Designing a minibinder against a mycobacterial RES domain protein

A proline stood out on the target, a RES domain-containing protein from Mycobacteriaceae. It lay in an arginine-rich stretch between two strands near the C-terminus. All structures and binding changes described here were computed by a model, and none was observed experimentally.

Target sequence: MSRQRPALGSPPDVSGFPRSRLRTDHLLYRAHTVGKSPWWFSSDLSGRFDLLPPNGTCYLATDVMAALRERFGHDLVRQGVVTFDAAARTVVSRVRVPSARWLANTCSVRASSFVGLTREISTCPDYELPQAWAAAFFATGRHGGVRYQTRFSTGAGANAVALFDDAGQRDWVGDPSPTPGVQACVTVGIIVAHRPTRRQVRIQPPPGHPDDH

Starting design, 94 residues: MSDDLFELSDMDLDDPNARLESASVEATRDDGTLTVRVHFRFENGTEWVVVLDIDPDSNNPNVFVITFDPDDDGGKFILVIVVDPNAFRVRLEL

The two are predicted to dock like this:
Amino acid sequence: MSRQRPALGSPPDVSGFPRSRLRTDHLLYRAHTVGKSPWWFSSDLSGRFDLLPPNGTCYLATDVMAALRERFGHDLVRQGVVTFDAAARTVVSRVRVPSARWLANTCSVRASSFVGLTREISTCPDYELPQAWAAAFFATGRHGGVRYQTRFSTGAGANAVALFDDAGQRDWVGDPSPTPGVQACVTVGIIVAHRPTRRQVRIQPPPGHPDDH
Amino acid sequence: MSDDLFELSDMDLDDPNARLESASVEATRDDGTLTVRVHFRFENGTEWVVVLDIDPDSNNPNVFVITFDPDDDGGKFILVIVVDPNAFRVRLEL
């Protein structure tokens, strides 16, 4: 009986793991709640590459569609649409890192030589192993984050970045004019579902109602 | 912010604080018209049927949402109606 594809293994020594440079002129995107900062570093293990306190992980995308799919995630992929209310509460910020950093590049051809690494680092639903890889990358002191391809990506190569830094909100320059979420969805071809008008709806009693008034 | 959008308060509930107990959805195709019927039952025994007639040849959006939690406090109930001219799906999400 043939085995299914190898599962993601524990990280080996990753000090030689291939890296790519994230420069300060590289534009990144985050879809987030209107009125909030895009620079949130999660440390509660709800994210795929979350570190533990006092460190955390901030998730960004290389394009608007990738940012929106990360924000709306499961619902967008399953339903093919975003509700108006969800889109209206969302903005897309364009940001740049305040200082350049090296990222562990899981999309590099050379990354395939590291024992235990599979595409499941980006796709497995249980985050325990991806978080172990993130911790290993961070512990080397050589990786300021992870460059990866998101689970639902249909495009070429790496489209996401997970940045490592102190946990919580960082006081970094945001986007003074973020794109409204509804506008961002329409621009990239995401269908936004709307409430019907009163003219489109009839309200009736159930069939067989004892009082037909 | 349009006064012409359907709202939950358009249904006469007798008790404006009545909470939704259950909902069910039926969709039928009759003479080229797609009709979606949503049957609402509230905890106080009130029932209503909301009927949405969809013209598949229309330039209107073929994707609708009816939100059943008008306040901010949670307890959301979201009906997402996705109509594909070749096939249709109606989803009820709690």
């Amino acid at each position: 009986m043939s085995r299914q594809r190898p599962a993601l293994g524990s990280p080996p020594d990753v000090s030689g793991f291939p890296r790519s440079r994230l420069r300060t002129d590289h534009l990144l995107y985050r879809a987030h709640t209107v009125g909030k900062s895009p620079w949130w570093f999660s440390s509660d293990l709800s994210g795929r590459f979350d570190l533990l306190p006092p460190n955390g992980t901030c998730y960004l995308a290389t394009d608007v569609m990738a940012a929106l799919r990360e924000r709306f995630g499961h619902d967008l992929v399953r339903q093919g649409v975003v509700t108006f209310d969800a889109a209206a509460r969302t903005v897309v910020s364009r940001v740049r890192v305040p200082s350049a950093r090296w990222l562990a590049n899981t999309c590099s051809v050379r990354a395939s030589s590291f024992v235990g690494l599979t595409r499941e680092i980006s796709t497995c639903p249980d985050y325990e192993l991806p978080q172990a890889w993130a911790a290993a990358f961070f512990a080397t002191g050589r990786h300021g984050g992870v460059r990866y391809q998101t689970r639902f990506s249909t495009g070429a190569g790496a489209n996401a970045v997970a940045l490592f830094d102190d946990a919580g909100q960082r006081d970094w320059v945001g986007d003074p004019s973020p794109t409204p979420g509804v506008q961002a969805c329409v621009t990239v071809g995401i269908i936004v579902a709307h409430r019907p008008t009163r003219r489109q709806v009839r309200i009736q009693p159930p069939p067989g109602h004892p009082d037909d008034h | 912010m349009s006064d012409d959008l359907f709202e939950l308060s358009d249904m006469d509930l007798d008790d404006p604080n009545a909470r939704l107990e259950s909902a069910s959805v039926e969709a039928t195709r009759d003479d080229g018209t797609l009709t979606v019927r949503v049957h609402f039952r509230f905890e106080n025994g009130t029932e209503w049927v909301v009927v949405l007639d969809i013209d598949p040849d229309s330039n209107n959006p073929n994707v609708f949402v009816i939100t059943f939690d008008p306040d901010d406090d949670g307890g959301k109930f979201i009906l997402v109606i996705v109509v594909d001219p070749n096939a249709f799906r109606v989803r009820l999400e709690l």

That proline, target P196, was surrounded by binder F6, L52, F64 and I66. The binder's third strand paired with target R202 and Q204, its fourth paired with target H194, and its N-terminal loop lay near target R198. Changes below are always in the binder, and the residues they touched are the target's.

The first step changed F to K at position 6 and D to E at position 10, both in the N-terminal loop. F6 had packed against P196, V201 and I203, and D10 had formed a salt bridge with R198. Predicted affinity decreased, and the starting design stayed. The variant could not be placed reliably. A lysine may have suited this hydrophobic patch bordered by arginines poorly, though the two changes were not separated.

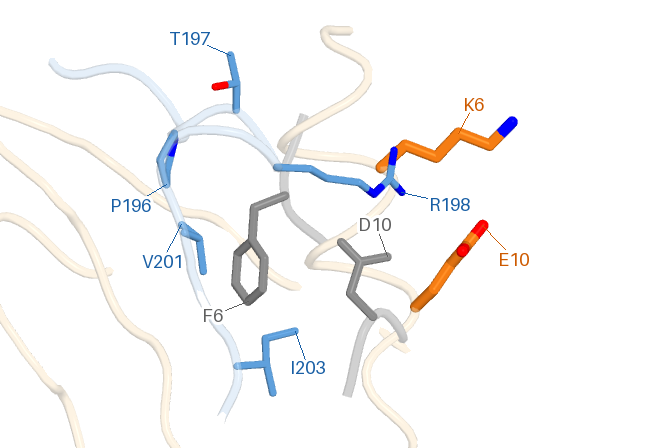
F to K at 6 and D to E at 10 on the earlier pose near target P196, R198, V201 and I203, with old side chains gray, new ones orange and target residues blue. Each close-up shows one of several predicted models, with close polar atoms joined by dashes; the discussion ignores those that don't recur across predictions.

Step 2 changed D to R at position 4 and V to T at position 49. D4 had shared a backbone hydrogen bond with R198, while V49, in strand 3, had paired with Q204 and touched P206. Predicted affinity was higher, making this the working design. Both backbone bonds survived, and T49 now rested against Q204, a plausible polar partner. R4 packed against R198 despite their like charges, so the source of the gain was unclear.

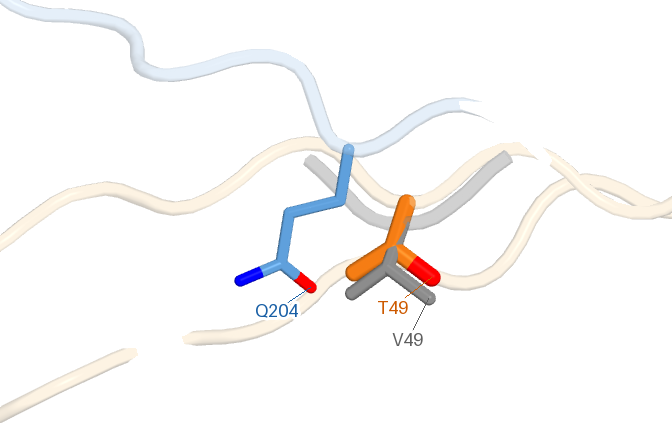
V to T at 49 beside target Q204, with the old binder overlaid on the new pose.

Next came F to G at position 6, M to P at position 11 and E to R at position 47. F6 had covered P196, R198, V201 and I203, M11 had touched I203, and E47 had grazed P205 and P206. Predicted affinity increased, and all three were kept. Neither G6 nor P11 held a steady contact, and R47 remained peripheral. The binder shifted, bringing its T46 against target P206 and pairing its D53 with the backbone of target Q200. Releasing the loop may have allowed fuller strand pairing.

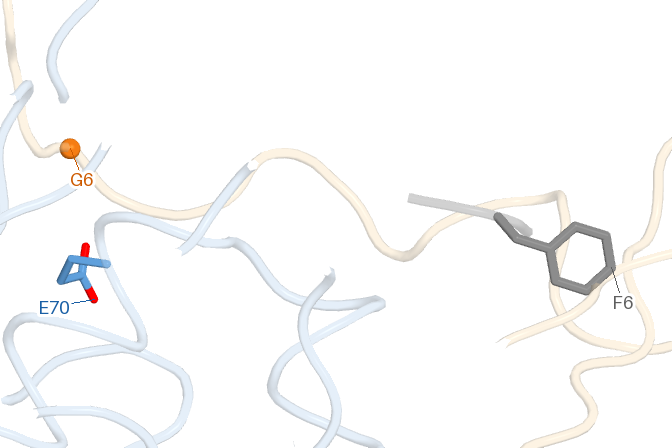
F to G at 6 near target E70, with the old binder overlaid on the new pose.

Step 4 changed R to K at position 47, P to Q at position 61 and F to I at position 64. R47 had skimmed Q204 to P206. P61, in the loop before strand 4, had rested on H194, and F64, within that strand, on H194 and P196. The set was predicted to be severely damaging and was dropped. No dependable pose emerged. Losing both rings beside H194 seemed a likelier cause than the conservative change at 47.

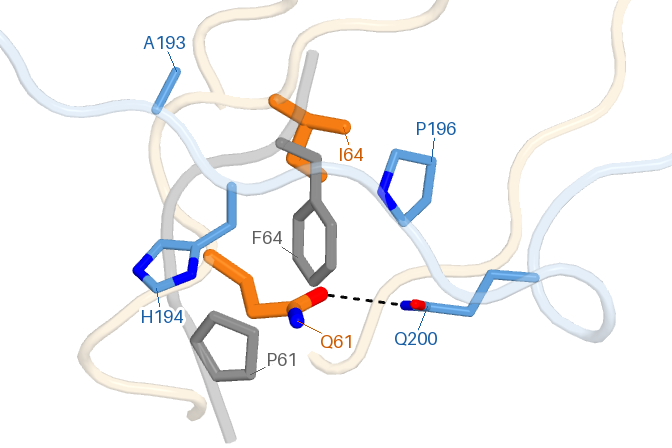
F to I at 64 and P to Q at 61 near target A193, H194, P196 and Q200.

Step 5 changed L to T at position 8, P to W at position 61 and F to Q at position 64. L8 had only brushed H74 and R151, while P61 and F64 still lay against H194. Predicted affinity was far lower, so the working design stood. The binding mode was again uncertain, which raised suspicion of positions 61 and 64 without distinguishing them.

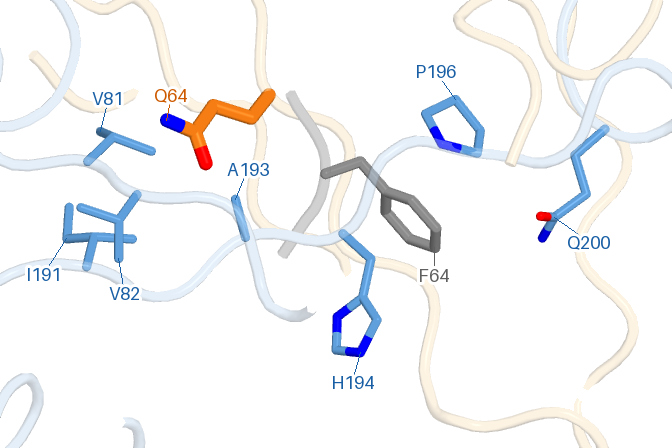
F to Q at 64 on the earlier pose near target A193, H194, P196 and Q200.

Step 6 changed G to I at position 6, S to G at position 9 and D to H at position 12. Of these loop residues only S9 had a steady contact, a hydrogen bond from its backbone to R151. The changes were expected to hurt and were discarded. None of the new residues engaged the target, and in the shifted pose binder I66 left target I203. Altered loop flexibility may have disturbed the neighboring packing.

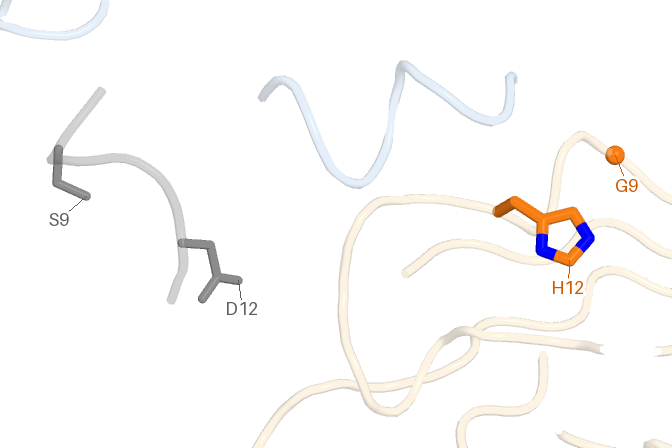
S to G at 9 and D to H at 12, with the old binder overlaid on the new pose and no target residue close enough to draw.

Step 7 changed R to P at position 4 and F to Y at position 64. R4 by then only grazed Y127, and F64 lay on H194 and P196. The pair was predicted to be advantageous and entered the working design. P4 settled on W40, and Y64 stayed on P196. As the pose moved, binder L8 met target R71 and binder D10 formed a salt bridge with target R195. Proline packs well against aromatic rings, so P4 may have anchored the loop while tyrosine preserved a similar pairing at 64.

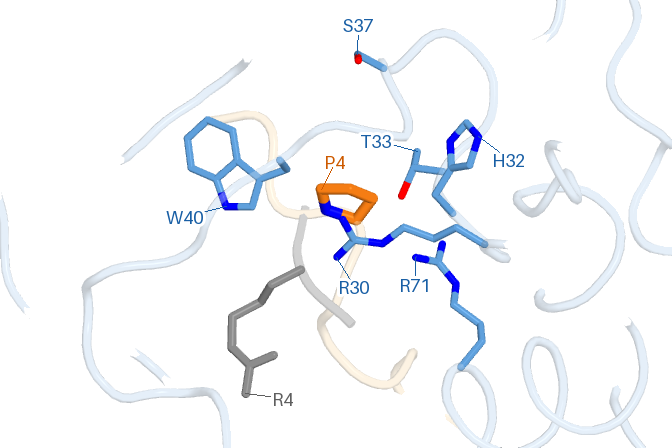
R to P at 4 among target R30, H32, W40 and R71, with the old binder overlaid on the new pose.

Step 8 changed P to S at position 4, P to W at position 11 and D to L at position 72, all in loops. P4 had lain on W40, P11 had no lasting partner, and D72 had brushed H209 and P210. Predicted affinity was lower, and nothing was kept. None of the replacements held a contact, and the binder lost its L8, D10 and I66 contacts with target R71, R195 and I203. Removing two prolines may have loosened the loop.

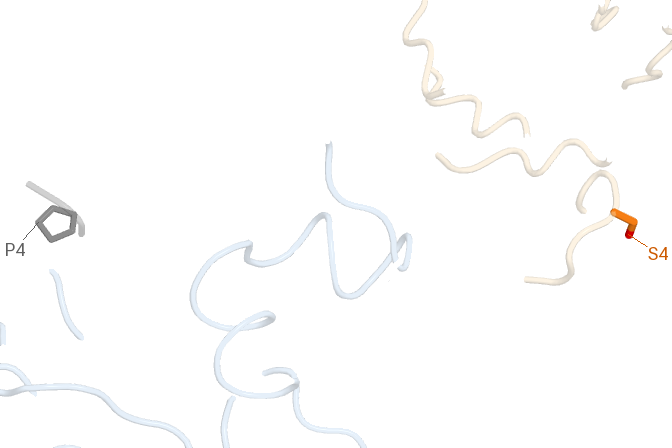
P to S at 4, with the old binder overlaid on the new pose and no target residue close enough to draw.

Step 9 changed R to F at position 47, at the fringe near Q204 to P206, and Y to W at position 64, which had rested on P196. Predicted affinity decreased sharply, and the pair was rejected. With no trustworthy pose, the cause remained open, although tryptophan may have been too bulky beside P196.

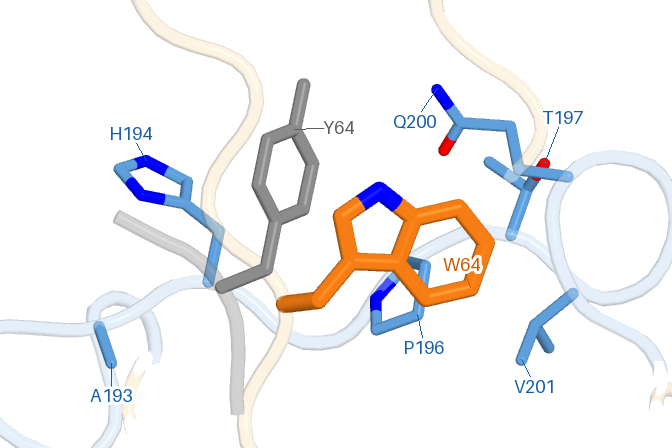
Y to W at 64 on the earlier pose near target H194, P196, Q200 and V201.

Step 10 changed E to D at position 7 and D to Y at position 53. E7 had touched F72 and hydrogen-bonded to the backbone of G73. D53 had paired with Q200 and formed a salt bridge with R202. Predicted affinity was essentially unchanged, and the working design stayed. D7 gained a salt bridge with R151, and Y53 kept the pairing while packing on Q200. These gains may have offset the lost contacts with target W40, R71, R195 and R202.

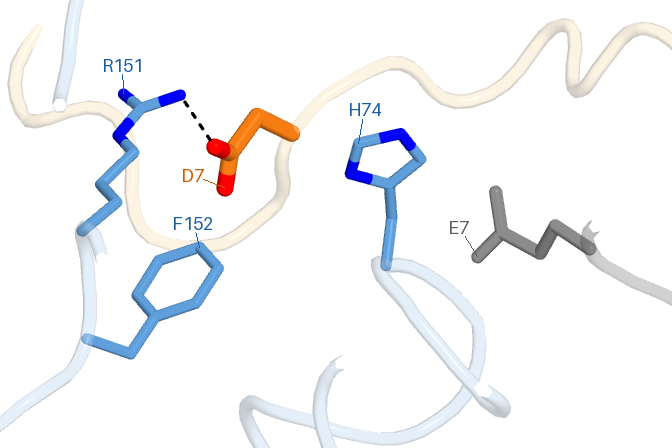
E to D at 7 near target H74, R151 and F152, with the old binder overlaid on the new pose.

Step 11 changed V to I at position 51, V to A at position 63 and E to I at position 93. V51 had paired with and packed on R202, V63 had paired with H194 and touched A193, and E93, in strand 6, had no steady partner. The trio was expected to help and was carried forward. I51 also reached Q204, A63 kept the old contacts, and I93 packed on V81. Binder V82 also met target I191. A broader hydrophobic contact was the likely benefit, though no single change could be credited.

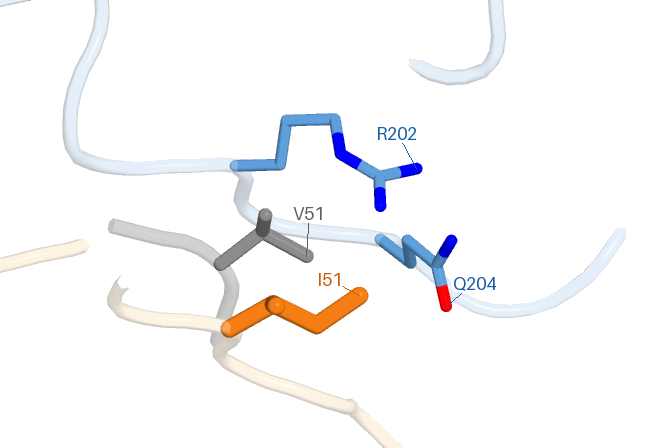
V to I at 51 beside target R202 and Q204.

Step 12 changed S to D at position 2 and G to D at position 32, loop residues without steady contacts. Predicted affinity was much lower, and neither was retained. D2 formed a salt bridge with R199 and D32 found no partner, while binder D3 and P4 left target W40. The new attraction may have drawn the loop from a better site, or losing glycine may have strained the fold.

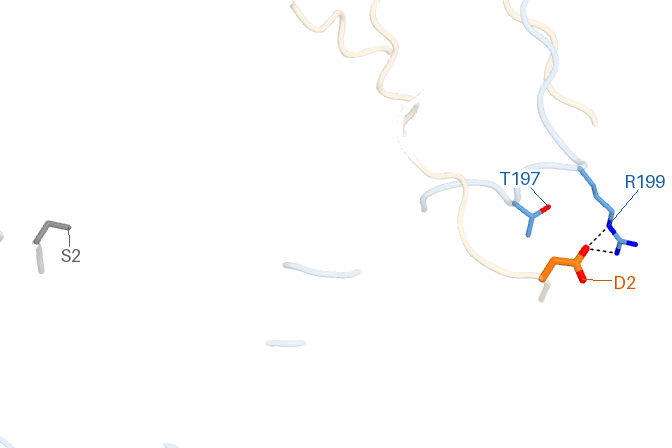
S to D at 2 near target T197 and R199, with the old binder overlaid on the new pose.

Step 13 changed S to D at position 2, D to E at position 3 and S to A at position 58. Neither serine had a regular partner, but D3 had formed a salt bridge with R30 and both packed on and hydrogen-bonded to W40. The combination was predicted to be damaging and was set aside. E3 engaged R198 instead, D2 grazed T197, and A58 stayed clear. The new salt bridge apparently did not make up for the old contacts.

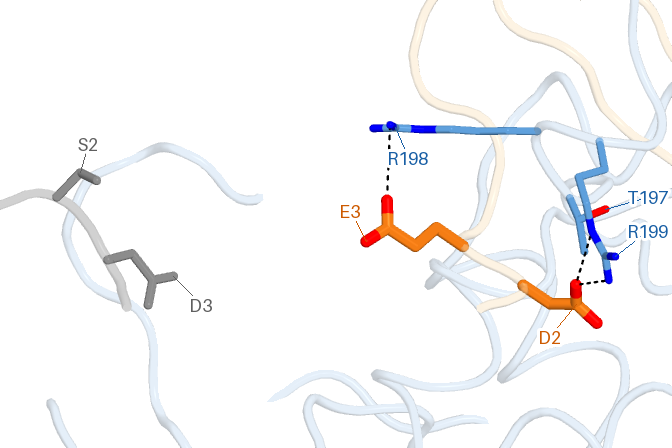
D to E at 3 and S to D at 2 near target T197, R198 and R199, with the old binder overlaid on the new pose.

Step 14 changed S to D at position 2, D to T at position 53 and P to I at position 61. S2 had been free, D53 had paired with Q200, and P61 had leaned on H194. This was expected to hurt badly, and the working design remained. The pose could not be resolved. Both the aspartate at 2 and the loss of P61 had featured in earlier setbacks, so blame could not be assigned.

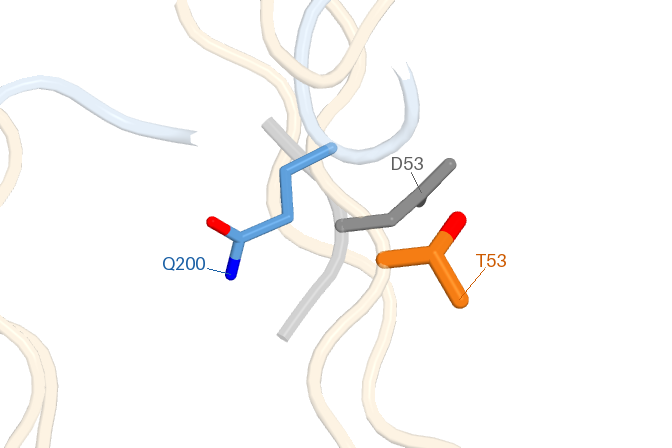
D to T at 53 on the earlier pose beside target Q200.

Step 15 changed D to E at position 3, which had held R30 and W40, and L to V at position 92, a strand 6 residue off the interface. Predicted affinity decreased, and both were dropped. E3 merely brushed T33 and R71, V92 made no steady contact, and binder I93 left target V81. Glutamate had again failed to reproduce aspartate's contacts, suggesting that length mattered as well as charge.

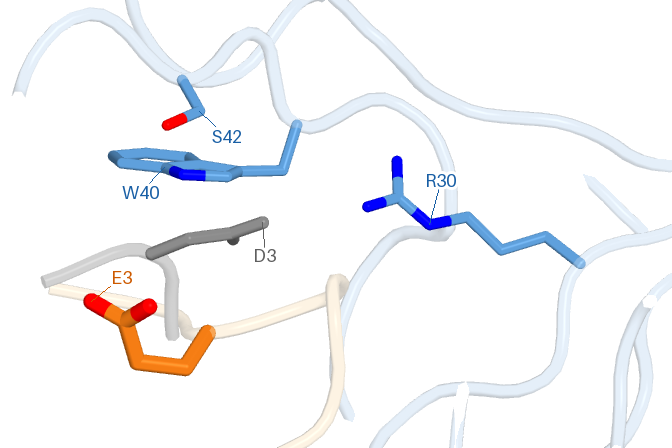
D to E at 3 near target R30, W40 and S42.

Step 16 changed T to L at position 49, Y to T at position 64 and F to G at position 68. These strand residues had paired with Q204, packed on P196 and packed on I203, respectively. Predicted affinity was far lower, and the variant was abandoned. No credible pose was found. Removing two aromatic rings probably stripped hydrophobic packing and may have weakened the binder's own sheet.

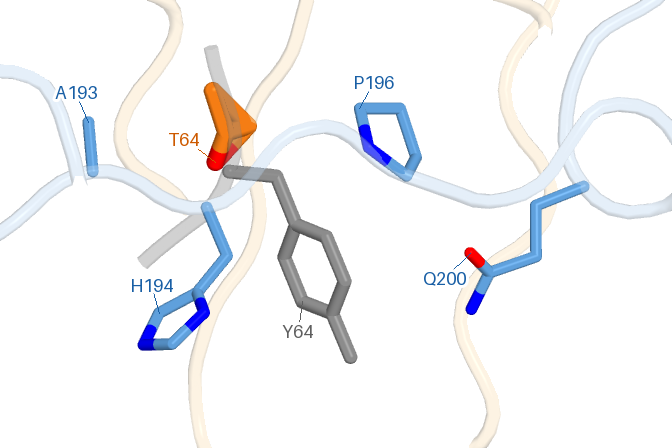
Y to T at 64 near target A193, H194, P196 and Q200.

Step 17 changed L to W at position 8, D to Q at position 53 and R to W at position 91. L8 had packed on R71 and A86 and bonded to the R71 backbone, D53 had paired with Q200, and R91 had grazed I191. The set was expected to hurt and was not adopted. Q53 kept its pairing and hydrogen-bonded to R202, and W91 packed on I191. However, W8 lost contact and binder D3 and P4 left target W40, suggesting that the larger side chain displaced the loop.

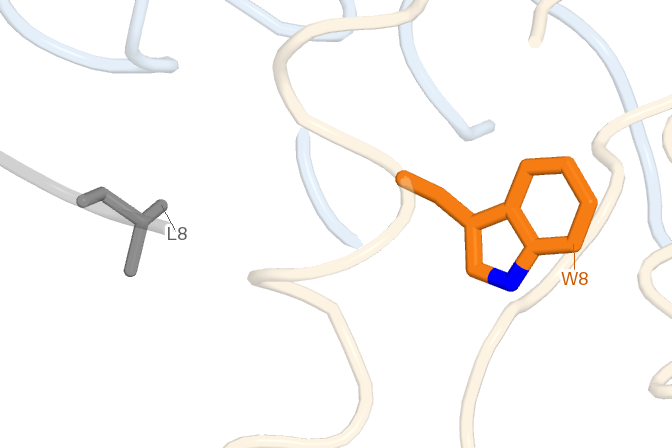
L to W at 8, with the old binder overlaid on the new pose and no target residue close enough to draw.

The best design was the one from step 11, with far higher predicted affinity than the start and a confidently modelled interface. It carried P4, G6, P11, R47, T49, I51, A63, Y64 and I93.

Final design: MSDPLGELSDPDLDDPNARLESASVEATRDDGTLTVRVHFRFENGTRWTVILDIDPDSNNPNAYVITFDPDDDGGKFILVIVVDPNAFRVRLIL

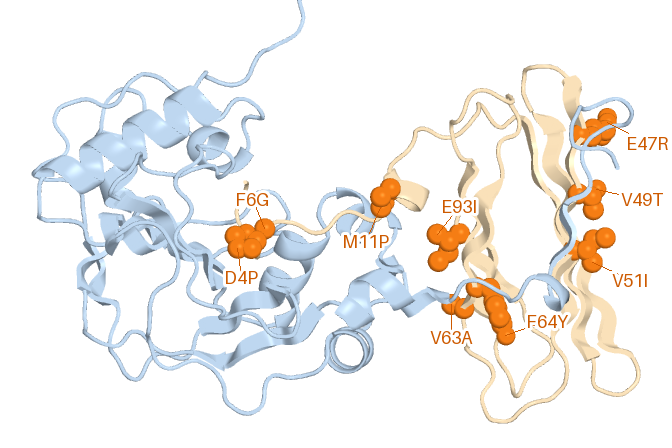
The final complex, with the target pale blue, the binder pale orange and side chains that differ from the start as orange spheres.

The predictions favored backbone pairing on both sides of target P196: binder positions 49, 51 and 53 with target Q204, R202 and Q200, and binder 63 and 65 with target H194. Hydrophobic side chains at binder 48, 50, 52, 66 and 68 covered the patch around target P196 and I203, and those at 80, 82 and 93 covered target V81 and I191. Proline at binder 61 and phenylalanine or tyrosine at 64 looked worth preserving, although changes never came singly.

In the N-terminal loop, the predictions favored aspartate at 3 for target R30 and W40, proline at 4 against target W40, glycine at 6, and leucine at 8 against target R71. They argued against aspartate at 2, glutamate at 3, tryptophan at 8 or 64, and trading the loop's hold on target W40 for salt bridges with target R198 or R199.